How can a small helical protein grip a surface that mixes nonpolar side chains, charged groups and exposed backbone? Covering nonpolar patches is generally favorable, but polar groups that lose their water need new partners. Here the surface belongs to a transglutaminase-like domain-containing protein from Methanospirillum, faced by a 78-residue minibinder.

Target sequence: MIVRYKKPYIMSGNTFYSSLLQEWTKGLLKKESLISVFTHIRDIPYAIVPDWNESEDIIRRMITENKGWCGPKHQLLSWMLEQLGFMTRYRYIPFRWQDQPIDYPESITILFPELPSSVHLCLEVFLTGEWKLIDATWDPLLKRAGFPVNTWDGVSDTIPAVCKITHEPNLTQISHDNQEVRITFVRRFNAWLESIREEEKV

Starting binder: MPSERALRRFKRRVKRFLRRYLPRLRRRRGGGRLSRSELFSRALQAAMDRFHRHIPFAAFDFFQSDYIILQAIREVLR

Here is the predicted structure of the unmutated complex.
């Protein structure tokens, strides 16, 4: 039996977030509010920003700097859906970047032999007696490069942002070399995503 | 950047939690056995909920905390 509980959110009682929710849902019925919140969060350009790991409020930075990744995106989505009266829970998916059906440039694929596995965060929401998978990760300009960008109808499952690990990888020792590879990957990946977006706008 | 000692301490905390939690999953009654893949997935959900629901990733390097949790699960599941 899963016990329902309230999540301690930094966003509760915070006028920045309550005003943002009001702005995104003003004048909308409940179903349209779900879709609006999902879509606004989805549309935040995807970027992994390790420099923010020391910040007090990463979710606020995501909004003010207009970039973010699965963590802050789905933390905000979870809070907003719960403010609208829906139950949510986190869904964690282990994955490897090299296992994704994406045609990465060579500058990225050369890193894969030393790039460790990661965990993706997305969400489930309880709708009409069922838990629905809700993934707002990839922004729309990335669609042409093969990223699974979701358009949510407010009732159905969405497609997970990543293909999960089907076989446990060799999860060996933590090392500084792995850290350097991850930082290099992040820098190159973010730059590549921006290049996709620039080409899409032409 | 967290020290190697700090990262090893975090991993030990995760493994301690998992060793208390996983026997409950393995002792399912009346059902079929959970595959290793399903045990891994449930362990991941539990560990992530325990260690990241109340603690932002900012306590550790963004990539290190999830990788450490994955390692801890593998080591406990043998």
């Amino acid at each position: 039996m899963i016990v329902r509980y309230k999540k301690p959110y930094i966003m509760s009682g915070n006028t920045f977030y309550s005003s943002l929710l009001q702005e995104w849902t003003k004048g909308l019925l409940k179903k349209e509010s779900l879709i609006s919140v999902f879509t606004h969060i989805r549309d935040i350009p995807y970027a992994i920003v390790p420099d923010w790991n020391e910040s007090e409020d990463i979710i606020r930075r995501m909004i003010t700097e207009n970039k973010g990744w699965c963590g802050p995106k789905h933390q905000l989505l979870s809070w907003m859906l719960e403010q609208l009266g829906f139950m949510t829970r986190y869904r964690y998916i282990p994955f490897r970047w090299q296992d994704q059906p994406i045609d990465y440039p060579e500058s990225i694929t050369i890193l894969f032999p030393e790039l460790p596995s990661s965990v993706h965060l997305c969400l489930e929401v309880f709708l009409t007696g069922e838990w629905k998978l809700i993934d707002a990760t990839w922004d729309p300009l990335l669609k042409r490069a093969g990223f699974p960008v979701n358009t949510w109808d407010g009732v159905s499952d969405t497609i997970p942002a990543v293909c999960k690990i089907t076989h446990e990888p060799n999860l060996t020792q933590i090392s500084h070399d792995n850290q350097e590879v991850r930082i290099t990957f992040v820098r190159r990946f973010n730059a590549w995503l921006e290049s996709i977006r620039e080409e899409e706008k032409v | 950047m967290p020290s190697e000692r700090a990262l090893r301490r975090f991993k030990r905390r995760v493994k301690r939690f998992l060793r208390r939690y996983l026997p409950r999953l393995r002792r399912r009654r009346g059902g079929g056995r959970l595959s290793r893949s399903e045990l891994f997935s449930r362990a991941l959900q539990a560990a992530m909920d325990r260690f990241h629901r109340h603690i932002p990733f900012a306590a550790f390097d963004f990539f290190q905390s999830d990788y450490i949790i994955l390692q801890a699960i593998r080591e406990v599941l043998r």

Nothing is measured in a lab: every structure and every effect is a computer prediction. Each step makes swaps in the reference, meaning the best binder so far. Residues belong to the binder unless marked as the target's.

## Step 1: The connecting loop

Problem: R53 rests against target Y5, and A58 grazes target N53. What does R53P+A58G do?

Solution: Predicted binding is about the same, so the start remains the reference. P53 brushes target Y92, and the G58 backbone hydrogen-bonds to target N53, perhaps offsetting the lost packing.

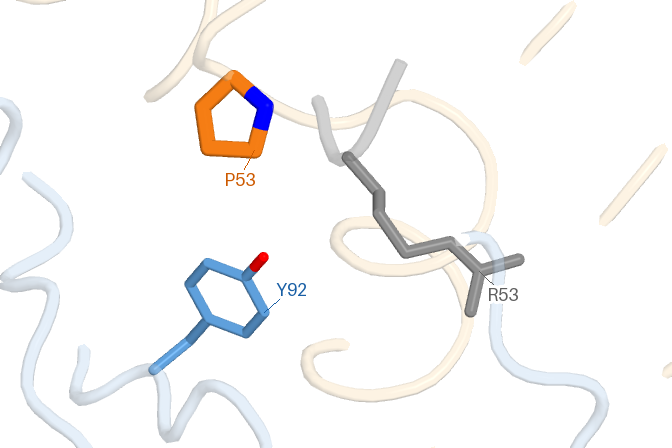
R53P near target Y92, with the old binder overlaid on the new pose, the old side chain gray, the new one orange and the target blue. Each close-up shows one of several predicted models, with close polar atoms joined by dashes; a bond that most other predictions lack is treated as absent in the text.

## Step 2: A larger ring

Problem: H54 skims target P8, while F63, in helix 3, lies against target R182 and V186. How does H54E+F63W fare?

Solution: The pair is predicted to be tolerated, without gain, and is dropped. The binder shifts, bringing W63 against target I48 and W97 and E54 near target V3 and R4. The exchange appears even.

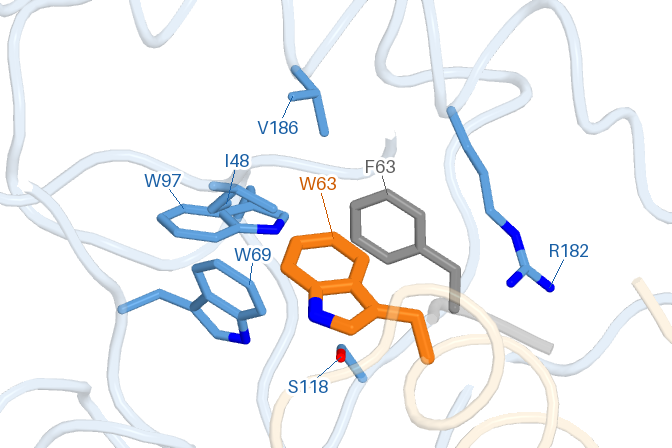
F63W among target I48, W97, R182 and V186.

## Step 3: Ring to charge

Problem: F40, in helix 2, leans on target E168, and Q71 grazes target T172 and I174. What follows from F40R+Q71N?

Solution: Little change in binding is predicted, and the reference stays. In a shifted pose, N71 meets target L171. R40 forms a salt bridge with target E168 as R36 loses its own, so one bridge probably just replaces another.

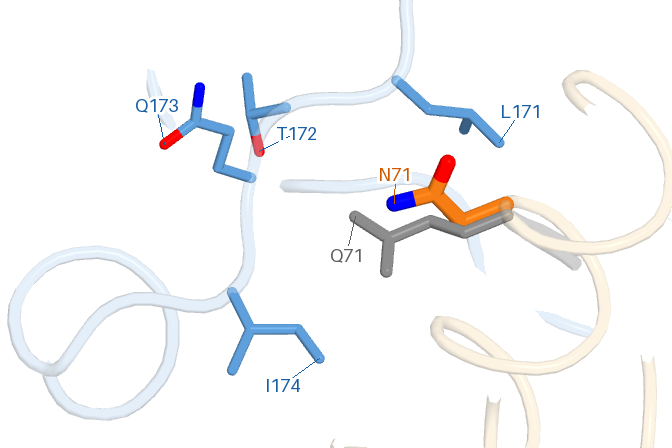
Q71N beside target L171, T172 and I174.

## Step 4: Along helix 3

Problem: F63 contacts target R182 and V186, while R74 skims target E168, P169 and L171. What about F63W+R74E?

Solution: The pair is predicted to improve binding and enters the reference. The binder moves, yet W63 only grazes target N53, and E74 only brushes target P169 through T172. These contacts do not explain the gain, and neither swap can claim it alone.

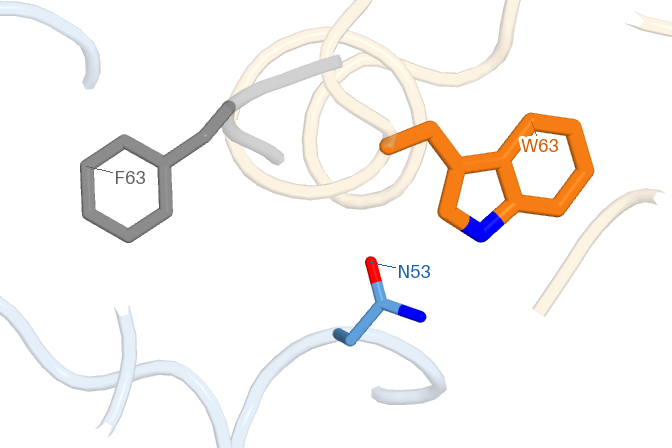
F63W near target N53, with the old binder overlaid on the new pose.

## Step 5: Two serines

Problem: On helix 2, S37 just reaches target K164, and S41 has no consistent partner. What does S37E+S41D bring?

Solution: Predicted binding is stronger, and both swaps are kept. E37 forms a salt bridge with target K164 and D41 with target R91, against which Q45 now also rests. Matching charges likely help, though each swap's share is unknown.

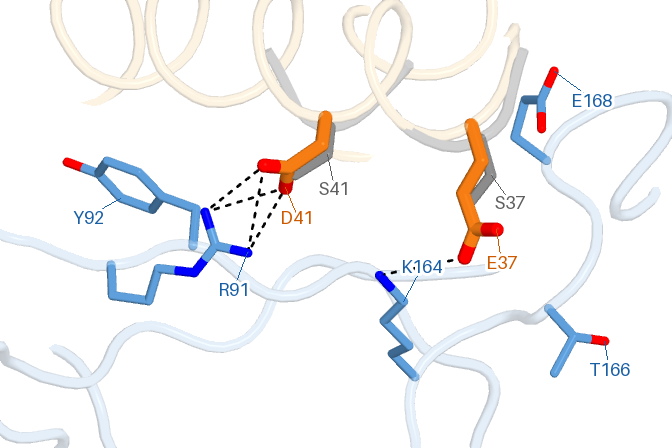
S37E+S41D with target R91, Y92 and K164.

## Step 6: A hydroxyl and a proline

Problem: Neither F40 nor P56 now holds a lasting target contact. Does F40Y+P56A matter?

Solution: It is predicted to be neutral and is set aside. Y40 brushes target P94, and A56 remains free. As the pose adjusts, W63 gains target S118 while L44 loses target V119, plausibly an even trade.

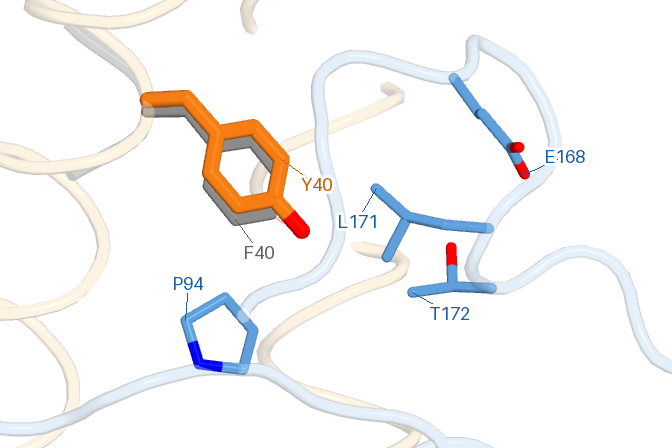
F40Y with target P94, E168, L171 and T172.

## Step 7: Aspartate to glycine

Problem: D66, in helix 3, hydrogen-bonds to target S118 and the backbone of target V119, also pressing against that valine. What happens with D66G?

Solution: The swap is predicted to boost binding and is carried forward. G66 hardly reaches target V119, but the binder resettles: A58, A59 and F60 meet target N53, W69 and P50 respectively, while L44 leaves target V119 and R53 leaves target Y90. Burying the aspartate's charge may have cost more than its hydrogen bonds repaid.

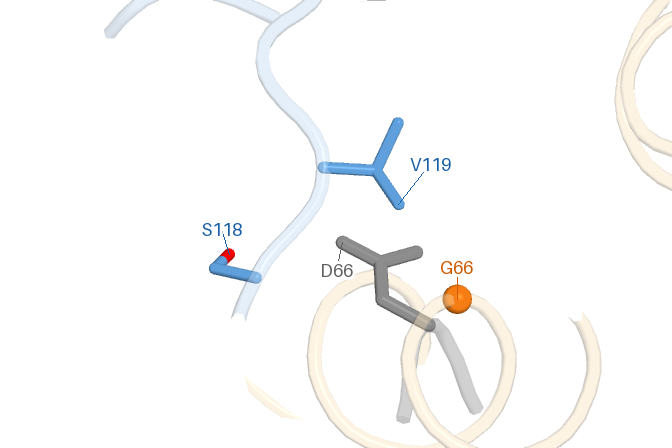
D66G beside target S118 and V119.

## Step 8: Leucine to phenylalanine

Problem: L70, in helix 3, sits among target P94, V119 and L171. How does L70F compare?

Solution: Predicted binding is far weaker, so leucine stays. F70 merely grazes target S117, and F60 loses target R182 and V186, although D49 gains a salt bridge with target R4. The larger, flat ring probably cannot fit where leucine does.

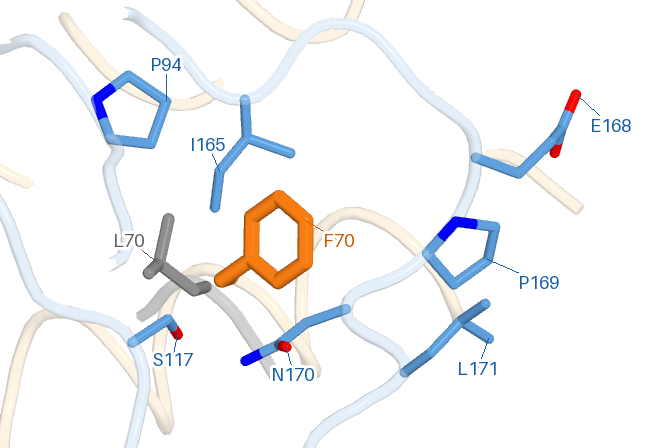
L70F with target P94, S117 and L171.

## Step 9: Leucine to methionine

Problem: L44, in helix 2, covers target Y92 and P94. What is the effect of L44M?

Solution: This swap is predicted to impair binding and is discarded. M44 keeps target P94 but trades target Y92 for V119, and Q64 loses its hydrogen bond to target D177. Branched leucine may suit this patch better than flexible methionine.

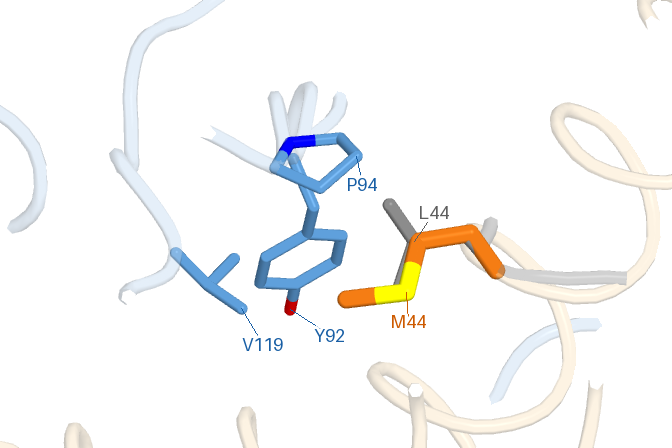
L44M with target Y92, P94 and V119.

## Step 10: Size in the loop

Problem: A58 nestles against target N53. What comes of A58L?

Solution: It is predicted to diminish binding, and alanine is retained. L58 finds no stable partner, while F60 loses target V186 and its backbone hydrogen bond to target R182. Given the glycine tolerated in step 1, this position seems to favor small residues.

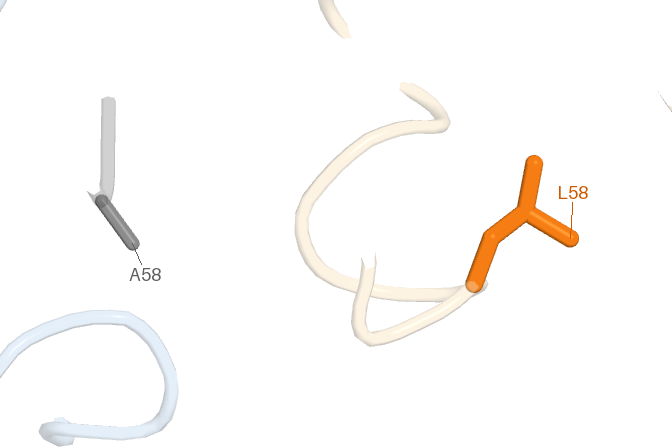
A58L, with the old binder overlaid on the new pose and no target residue near enough to draw.

## Step 11: Two phenylalanines

Problem: Loop residue F57 touches target G71, Q75, Y90 and L121. F60, in helix 3, contacts target P50, R182, I183 and V186. How does F57G+F60L turn out?

Solution: Predicted binding holds about level, and the reference stands. L60 keeps those partners except target V186, G57 only skims target N53 and I58, and Y67 gains target D177 as Q64 loses it. The contacts leave unexplained why F57's ring is dispensable.

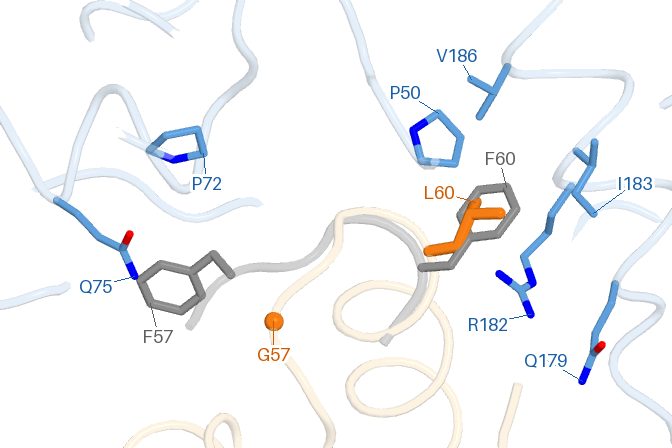
F57G+F60L with target P50, Q75, R182, I183 and V186.

## Step 12: Neighboring helical turns

Problem: Y67 lies against target P116, S117, T172 and I174, hydrogen-bonding to the last one's backbone. Q71 touches target T172. What does Y67L+Q71H change?

Solution: The swaps are predicted to be tolerated but no better, and are not kept. L67 retains only target P116, while H71 adds a hydrogen bond to target T172's backbone. That bond, with another from A59's backbone to target N53, may compensate.

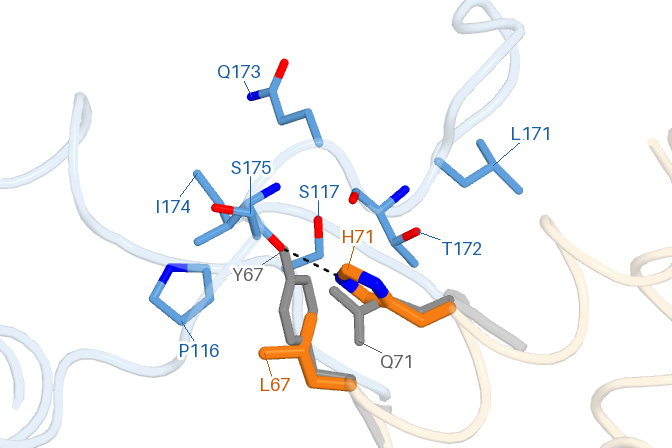
Y67L+Q71H with target P116, S117, T172 and I174.

## Step 13: Two arginines

Problem: R20, in helix 1, and R36, in helix 2, currently lack steady target partners. What results from R20Y+R36M?

Solution: Predicted binding hardly moves, leaving the reference in place. Neither new side chain engages the target, which is probably why.

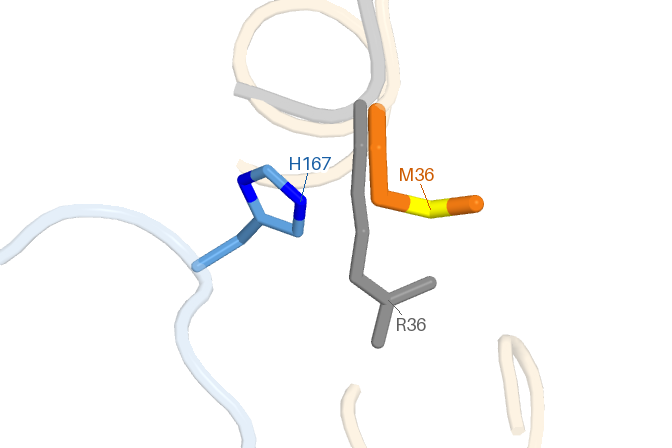
R36M near target H167.

## Step 14: An acid and a serine

Problem: R50, in helix 2, makes no lasting target contact, whereas L70 meets target P94, V119 and L171. Where does R50D+L70S lead?

Solution: The pair is predicted to be severely damaging and is rejected. S70 only brushes target P169, D50 stays unengaged, and the shifted binder loses A59's contact with target W69 and F60's with target R182. Lost leucine packing is the likelier cause, given step 8, though the charge reversal may contribute.

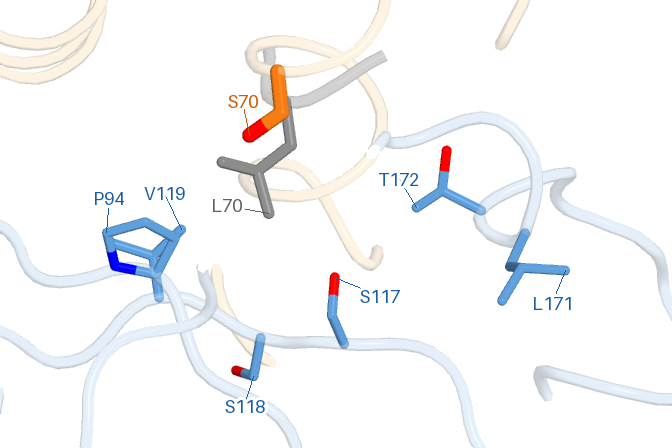
L70S with target P94, V119 and L171.

## Step 15: Adding and removing a phenylalanine

Problem: H54 grazes target Y5 and K7, and F60 contacts target P50, R182, I183 and V186. What does H54F+F60L do?

Solution: Binding is predicted to be much the same, so the reference is unchanged. F54 has no regular partner. L60 trades target V186 for Q179 and loses the backbone hydrogen bond to target R182. As in step 11, leucine seems to preserve enough packing.

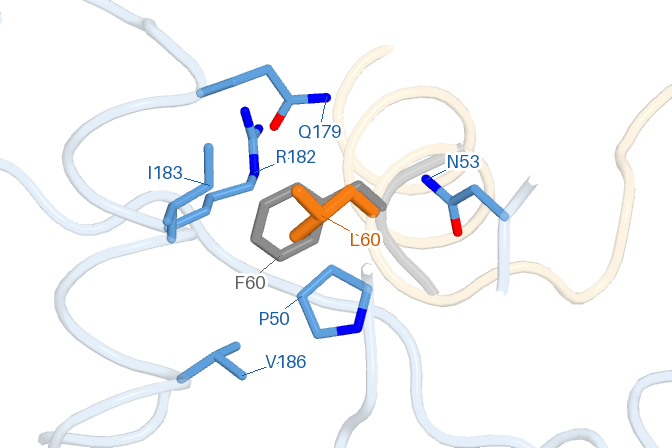
F60L with target P50, Q179, R182, I183 and V186.

## What does this target want?

The best design carries F63W+R74E, S37E+S41D and D66G, and its predicted binding is far stronger than the start's.

Final binder: MPSERALRRFKRRVKRFLRRYLPRLRRRRGGGRLSREELFDRALQAAMDRFHRHIPFAAFDFWQSGYIILQAIEEVLR

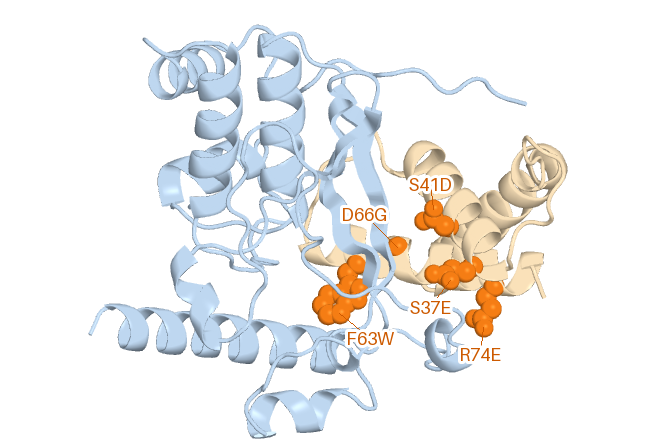
The final complex, with the target pale blue, the binder pale orange and side chains that differ from the start as orange spheres.

Helices 2 and 3 and their connecting loop carry most of this confidently modelled interface. On helix 2, the predictions favor acids at 37 and 41, tested together, facing target K164 and R91, and leucine over methionine at 44, against target Y92 and P94.

On helix 3, they favor leucine at 70 and glycine over aspartate at 66, both beside target V119. W63 and E74 are favored as a pair: W63 ends up among target W97, L115, S118, R182 and F185, and E74 hydrogen-bonds to target T172. Position 60 accepts either nonpolar residue tried, phenylalanine or leucine. The rings at 57 and 67, despite broad contacts, can be replaced within paired swaps.

The predictions argue against bulk at 58 and, most strongly, against replacing L70 with a larger ring or, probably, a small polar side chain.